# Redesigning a Nanobody Against a Por Secretion Sorting Domain

The target is a Por secretion system C-terminal sorting domain from Raineya orbicola.

Target sequence: MYNPVLENWAVERVYPNPAQNKANIDLVALFDENYTIKLFNLQGIEMYEQKGSINKGFNQIEVQFGNNLPKGTYLLLLTTPSQMYQHKLIVQ

Starting nanobody, numbered sequentially: EVQLVESGGGLVQAGGSLRLFCAASGFTVSDYNFAWLRQAPGKRREWVALIFLGVPPQYADSVKDRFTISRDNAKNTVSLQMNSLKPEDTAIYFCARIQGNRFSLWGQGTQVTVSS

Co-folded model of the target and the binder:
Amino acid sequence: MYNPVLENWAVERVYPNPAQNKANIDLVALFDENYTIKLFNLQGIEMYEQKGSINKGFNQIEVQFGNNLPKGTYLLLLTTPSQMYQHKLIVQ
Amino acid sequence: EVQLVESGGGLVQAGGSLRLFCAASGFTVSDYNFAWLRQAPGKRREWVALIFLGVPPQYADSVKDRFTISRDNAKNTVSLQMNSLKPEDTAIYFCARIQGNRFSLWGQGTQVTVSS
Repeated sequence: MYNPVLENWAVERVYPNPAQNKANIDLVALFDENYTIKLFNLQGIEMYEQKGSINKGFNQIEVQFGNNLPKGTYLLLLTTPSQMYQHKLIVQ
Repeated sequence: EVQLVESGGGLVQAGGSLRLFCAASGFTVSDYNFAWLRQAPGKRREWVALIFLGVPPQYADSVKDRFTISRDNAKNTVSLQMNSLKPEDTAIYFCARIQGNRFSLWGQGTQVTVSS
């Protein structure tokens, strides 16, 4: 038996990219969820984690990874219980 | 021809263990990311484990340190080891293939029932 997946939220954009000490994720959600954001370097090492809430409607999540994150390419992984989203983020 | 088939579900007492298997046909598991998800009666479907190329597996907080997702490229399967099972883990468990930011292929599901 197959149950179709109903998307709760969709990311509209991730900016700036490249980023210096923070980035924003704009998204729209149908219902509230709690999120986790992680940044992994190219070696697969988790370098940053942030948790927070997604509210029904428009959300702008500020990812505040700070000035101590080494310059380079990161995988940004945004998850909630319902969904996941990956994005390549360049930190410079 | 492209499909995922789950197996290994069943009835287990609380504190017990089960291993679920997800067999892929028509494509190679080493080329894709995968998730295990579950849906309890009256609840939304939620992922419990994610396995990605290039980063460590991810787990929902509710199953962290109890569940382990893995690939077996030789057998073309993805599996979920579930230890220290709780009644709250009772659900239909689904394997899904991930492409980009979407679950692109689903299995039919396997029932896990944890009795107290």

All structures and binding effects here are computed predictions, not measurements.

## Leu50 to Phe and Phe103 to Arg

Problem: Could Leu50 to Phe in the binder's CDR2, with Phe103 to Arg in CDR3, cost it some grip on the target?

Solution: Yes, the predicted grip loosens. Phe50 extends its packing from target Met84 to Leu77 and Thr79, while Arg103 trades contact with target Val5 and Met84 for a salt bridge to Glu7. Binder Asp61 also loses its salt bridge to target Lys51. Neither substitution can be blamed alone, and the starting design remains the incumbent, the best so far.

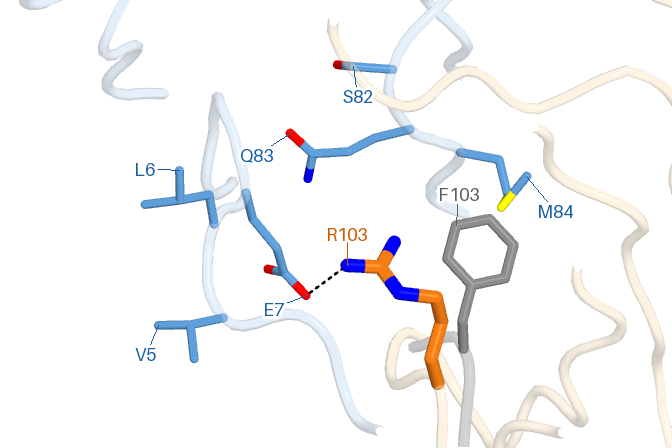
Phe103 to Arg near target Val5, Glu7 and Met84, with the old side chain gray, the new one orange and target residues blue. These views use one predicted model apiece and draw its polar contacts as dashes; the text counts only contacts that most of the models share.

## Phe52 to Leu

Problem: Assume Phe52 to Leu is introduced in CDR2. Is binding predicted to drop?

Solution: No, it's predicted to rise. Phe52 rests against target Leu77 and Gln86, whereas leucine keeps only Leu77. A smaller, branched side chain may fit better here, although the shrinking set of contacts does not explain the gain. Leu52 joins the incumbent.

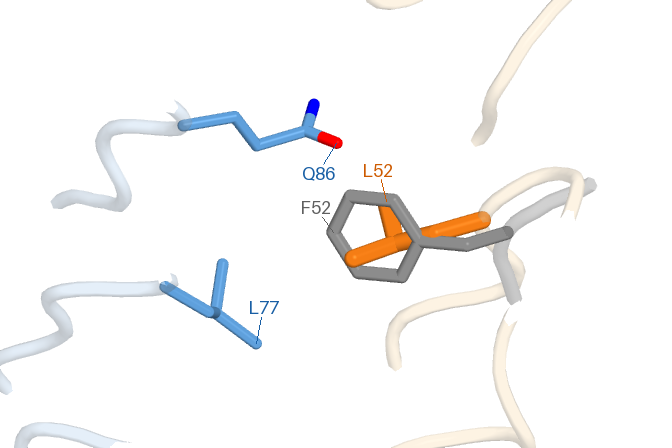
Phe52 to Leu beside target Leu77 and Gln86.

## Asn33 to Asp

Problem: Is the CDR1 variant Asn33 to Asp a stronger predicted binder than the incumbent, or a weaker one?

Solution: A weaker one, so Asn33 stays. Asparagine only grazes target Gln86, and aspartate hydrogen-bonds to it, but binder Leu50 loses contact with target Met84. One bond may not repay the cost of drawing a charge away from water.

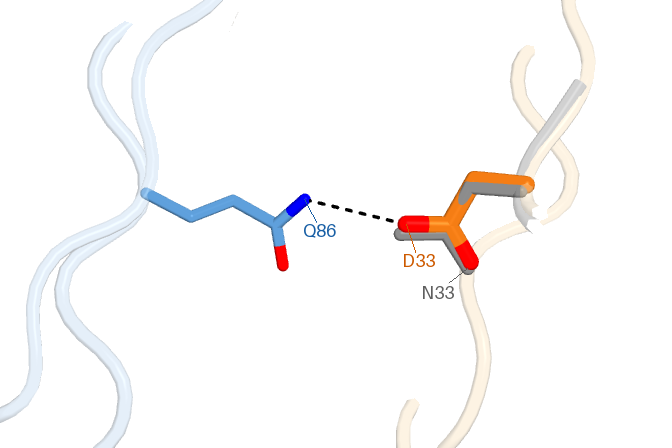
Asn33 to Asp beside target Gln86.

## Ile98 to Leu and Phe103 to Asn

Problem: Do Ile98 to Leu and Phe103 to Asn, both in CDR3, weaken or strengthen the association?

Solution: They weaken it in the model and are dropped. Leu98 sits against target Met84 as isoleucine does. Phe103, now just brushing target Ser82, gives way to an asparagine touching Val5, and binder Glu46 loses target Pro81. Losing the aromatic ring may matter, but the two effects cannot be separated.

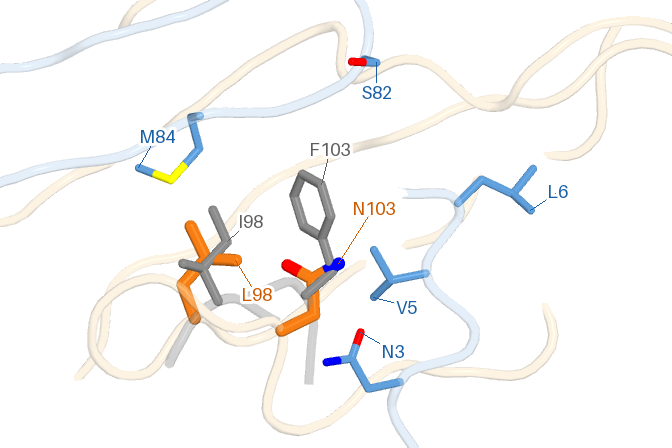
Ile98 to Leu and Phe103 to Asn near target Val5, Ser82 and Met84.

## Asn101 to Met and Arg102 to Lys

Problem: How do Asn101 to Met and Arg102 to Lys in CDR3 alter the interaction?

Solution: The predicted interaction is greatly diminished, and the incumbent stands. Asn101 lies against target Tyr85 and Gln86 and hydrogen-bonds to the Gln86 backbone. Methionine, lacking an amide, keeps only Tyr85. Lys102 also fails to maintain arginine's salt bridge to target Glu7, so two polar links disappear together.

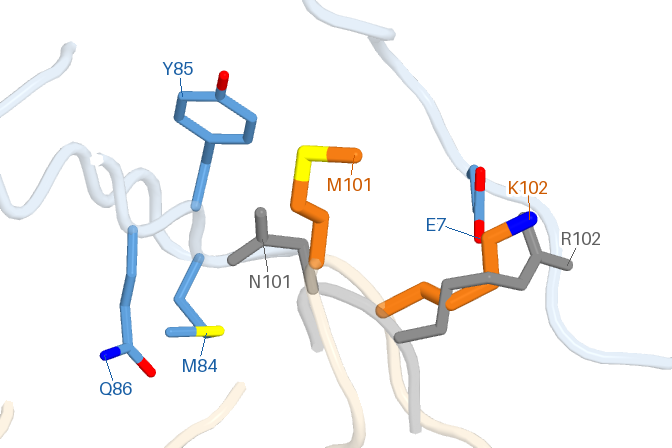
Asn101 to Met and Arg102 to Lys near target Glu7, Tyr85 and Gln86.

## Leu53 to Phe

Problem: Would the CDR2 variant Leu53 to Phe outcompete the incumbent for the target?

Solution: Yes, it is predicted to, and Phe53 is carried forward. Neither side chain touches the target consistently, so the contacts offer no explanation.

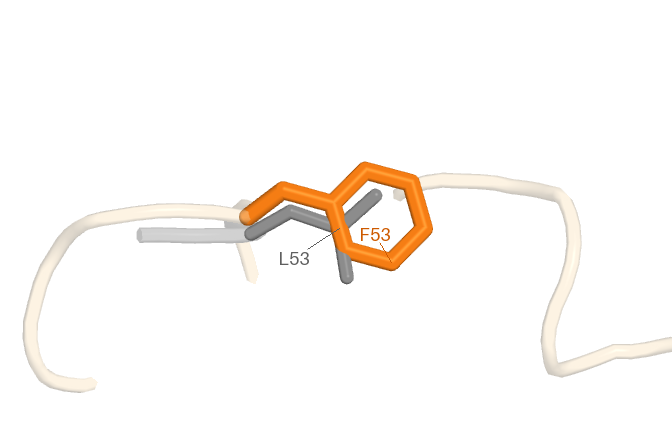
Leu53 to Phe, with no target residue close enough to draw.

## Leu52 to Gln

Problem: Could Leu52 to Gln in CDR2 cost the binder some of its grip?

Solution: Yes, the modelled grip loosens sharply, so Leu52 stays. Leucine nestles against target Leu77, while glutamine only skims Leu77 and Gln86. A polar amide is probably a poor partner for this greasy spot.

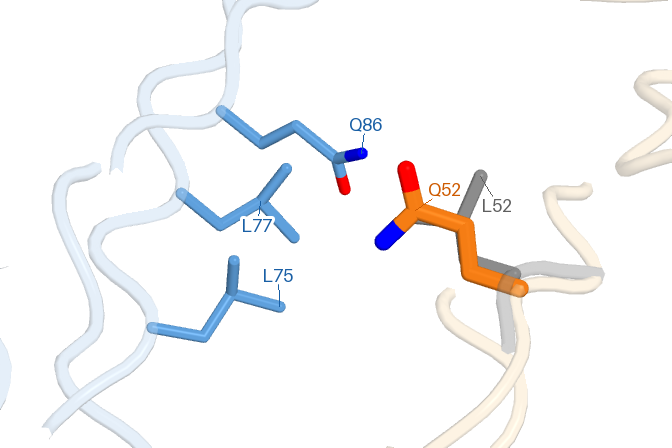
Leu52 to Gln near target Leu75, Leu77 and Gln86.

## Gly54 to Leu

Problem: Assume Gly54 to Leu is introduced in CDR2. Is binding predicted to drop?

Solution: No, it's predicted to stay about level. Glycine hardly reaches target Gly44, and leucine adds a nonpolar contact with target Leu75. That brings no clear benefit, and the incumbent keeps Gly54.

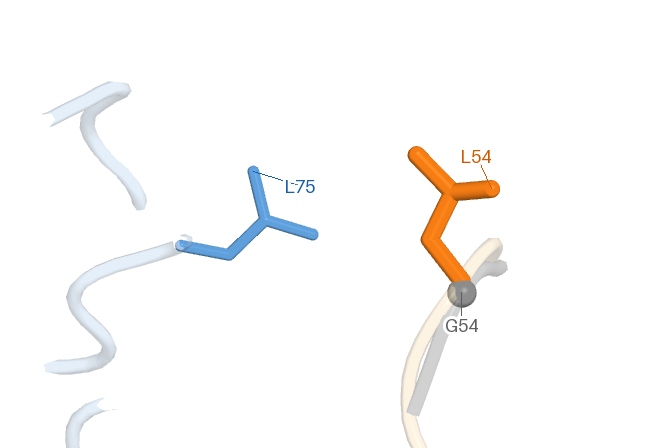
Gly54 to Leu beside target Leu75.

## Arg102 to Val

Problem: Is the CDR3 variant Arg102 to Val a stronger predicted binder than the incumbent, or a weaker one?

Solution: Neither; they come out about equal, and Arg102 stays. Valine gives up the salt bridge to target Glu7 and only brushes Glu7 and Met84. The bridge seems dispensable, which points to losing Asn101 as the likelier trouble in the earlier Met101 and Lys102 pair.

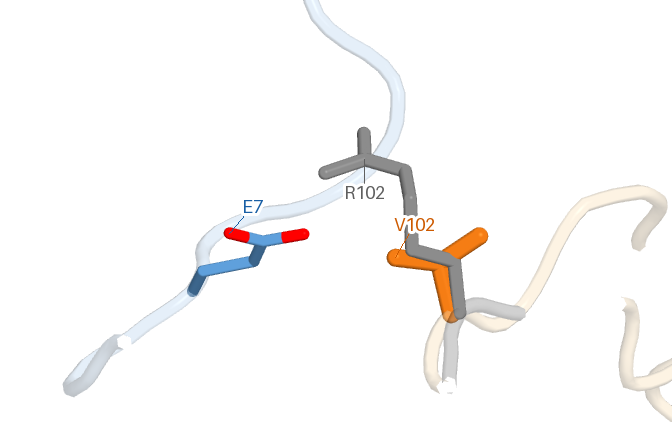
Arg102 to Val beside target Glu7.

## Gly100 to Asn and Arg102 to Lys

Problem: Do Gly100 to Asn and Arg102 to Lys in CDR3 weaken or strengthen the association?

Solution: Neither, by prediction, and the incumbent is unchanged. Gly100 grazes target Met84 and Gln86, while asparagine finds no lasting partner. Lys102 preserves the bridge to target Glu7 this time. Its tolerance here adds to the suspicion that Asn101 is the important residue.

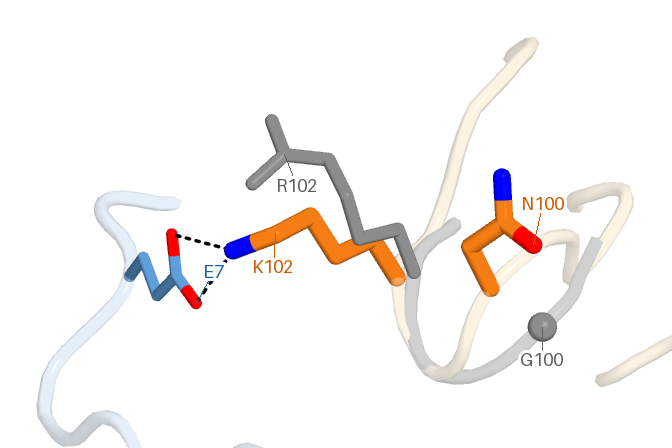
Gly100 to Asn and Arg102 to Lys, with target Glu7.

## Gly100 to His

Problem: How does Gly100 to His in CDR3 alter the interaction?

Solution: The computed interaction is essentially unaltered, so Gly100 stays. Histidine replaces glycine's faint contacts with no steady ones, although binder Leu52 gains target Gln86 and binder Val55 gains target Leu75. Position 100 appears to have room to spare.

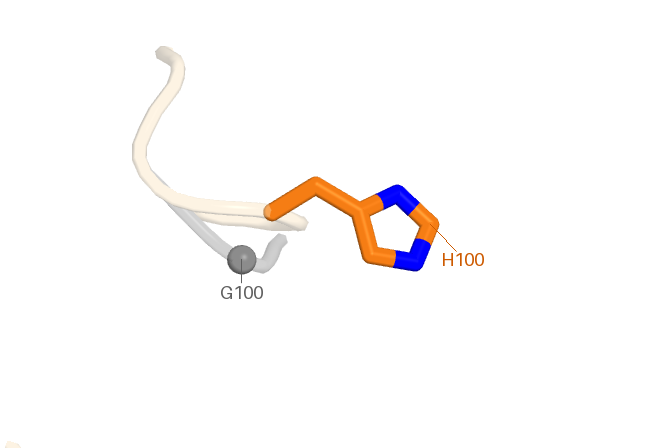
Gly100 to His, with no target residue close enough to draw.

## Gly100 to Asp and Phe103 to Tyr

Problem: Would a CDR3 variant with Gly100 to Asp and Phe103 to Tyr outcompete the incumbent?

Solution: Yes, the model expects it to, and both substitutions are kept. Where Phe103 only brushes target Ser82, Tyr103 hydrogen-bonds to that residue's backbone and lies against Gln83 and Met84. Binder Arg45, Trp47 and Leu52 also gain contacts with target Leu6, Gln83 and Gln86, respectively. Asp100 has no steady partner, so tyrosine's combination of ring and hydroxyl is the likelier cause, though this step does not isolate it.

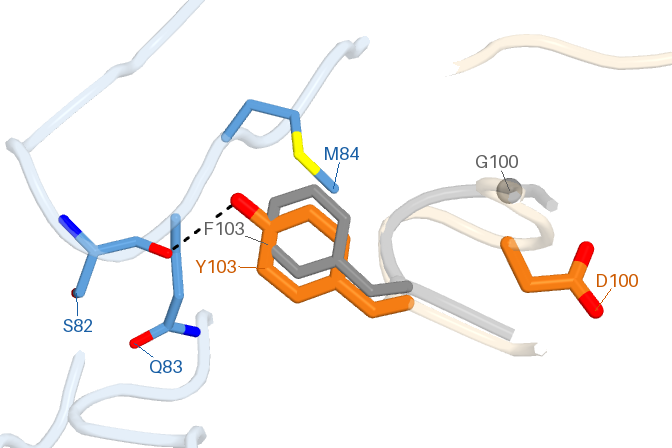
Gly100 to Asp and Phe103 to Tyr, with target Ser82, Gln83 and Met84.

## Phe53 to Met

Problem: Could Phe53 to Met in CDR2 cost the binder some of its grip?

Solution: No, the predicted grip is much as before, and Phe53 stays. In this incumbent, Phe53 hydrogen-bonds through its backbone to target Gln86, while methionine merely skims target Leu75 and Gln86. Neither that bond nor the ring seems essential.

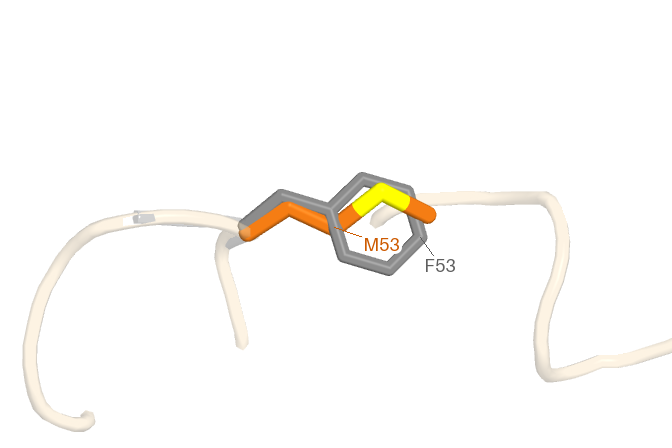
Phe53 to Met, with no target residue close enough to draw.

## Gln58 to Phe

Problem: Assume Gln58 to Phe is introduced in CDR2. Is binding predicted to drop?

Solution: Yes, it's predicted to drop, so Gln58 remains. Glutamine hydrogen-bonds to target Lys38 and touches Leu77. Phenylalanine presses against both and adds Thr79, but cannot replace the bond. Lys38 probably prefers a polar partner to extra nonpolar surface.

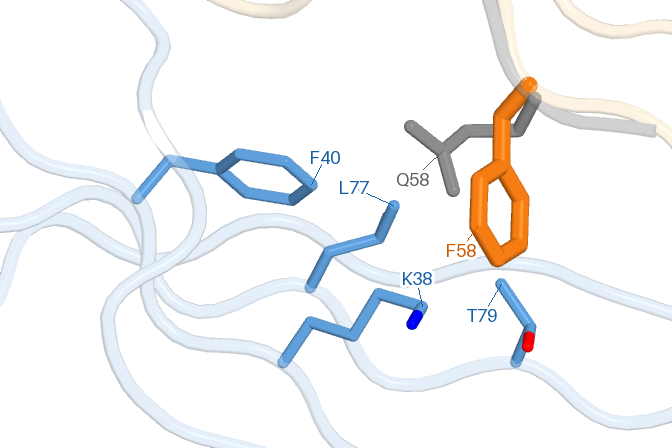
Gln58 to Phe among target Lys38, Phe40, Leu77 and Thr79.

## Leu52 to Phe

Problem: Is the CDR2 variant Leu52 to Phe a stronger predicted binder than the incumbent, or a weaker one?

Solution: A weaker one, and Leu52 is retained. Leucine contacts target Leu77 and Gln86, while the ring exchanges Leu77 for Met84. Binder Trp47 loses target Gln83, and binder Phe53 loses its backbone bond to Gln86. Leucine now leads phenylalanine in two backgrounds, suggesting that size and shape matter alongside hydrophobicity.

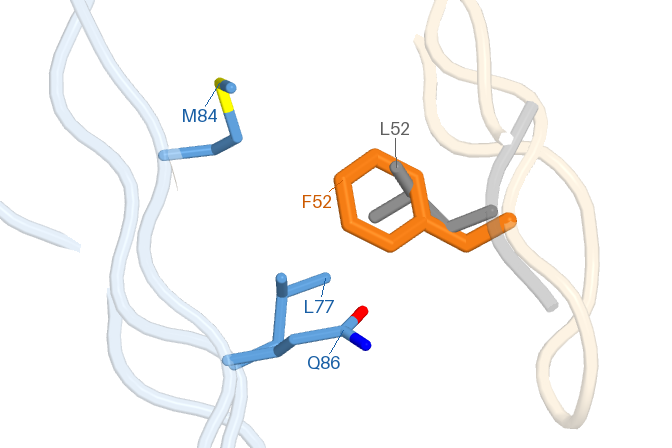
Leu52 to Phe near target Leu77, Met84 and Gln86.

## Val55 to Ile

Problem: Does Val55 to Ile in CDR2 weaken or strengthen the association?

Solution: It does neither in the model, so Val55 stays. Both side chains rest on target Phe40 and Leu75, a patch that seems to accept either. The same Trp47 and Phe53 contacts vanish as in the previous step, so their loss need not be costly.

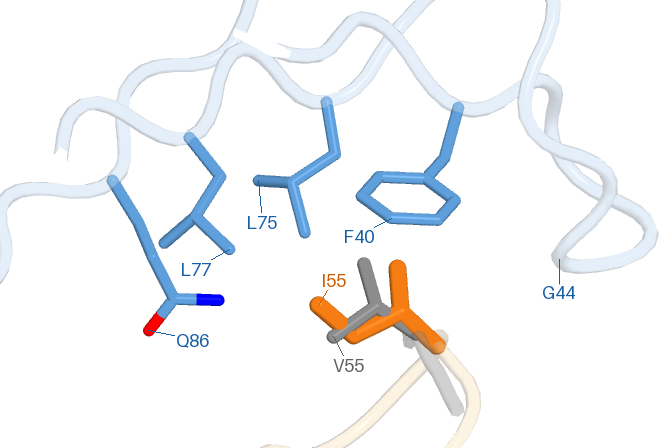
Val55 to Ile near target Phe40, Leu75 and Leu77.

## Arg102 to Val alongside Asp100 and Tyr103

Problem: How does Arg102 to Val alter the interaction in the updated CDR3?

Solution: The predicted interaction is again about the same, and Arg102 stays. The salt bridge to target Glu7 gives way to glancing contacts with Glu7 and Met84, and binder Arg45 and Trp106 lose target Leu6. The bridge looks optional here too.

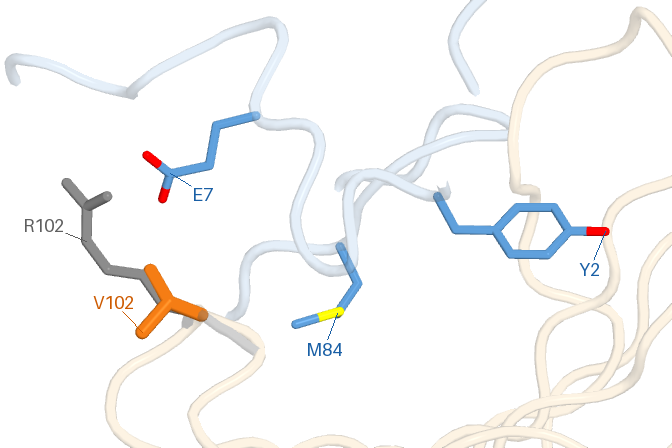
Arg102 to Val near target Tyr2, Glu7 and Met84.

## The resulting design

The best design carries Phe52 to Leu, Leu53 to Phe, Gly100 to Asp and Phe103 to Tyr. It is predicted to bind far better than the starting nanobody, with a confidently modelled interface.

Final sequence: EVQLVESGGGLVQAGGSLRLFCAASGFTVSDYNFAWLRQAPGKRREWVALILFGVPPQYADSVKDRFTISRDNAKNTVSLQMNSLKPEDTAIYFCARIQDNRYSLWGQGTQVTVSS

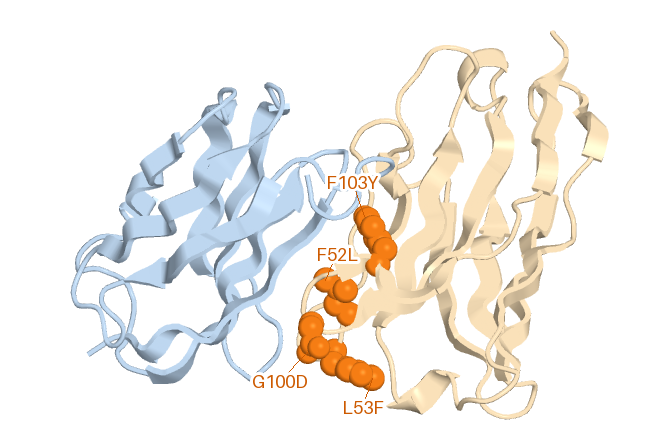
The final complex, with the target pale blue, the binder pale orange and side chains that differ from the start as orange spheres.

## What this target wants from a binder

The predictions favor nonpolar cover for the target's strands: binder Leu52 against Leu77, valine or isoleucine at 55 against Phe40 and Leu75, and Leu50 and Ile98 against Met84. Framework Trp47, never varied, also grips the target from Thr79 to Pro81.

They also favor well-placed hydrogen bonds: binder Gln58 to target Lys38 and, judging from paired substitutions, binder Asn101 and Tyr103 to the target backbone at Gln86 and Ser82. Binder position 53 does better with phenylalanine than leucine and accepts methionine, while 54, 100 and 102 tolerate change.

The predictions argue against glutamine or phenylalanine at binder position 52, phenylalanine at 58, aspartate at 33 and, probably, methionine at 101. An added contact or salt bridge alone is no assurance of better predicted binding.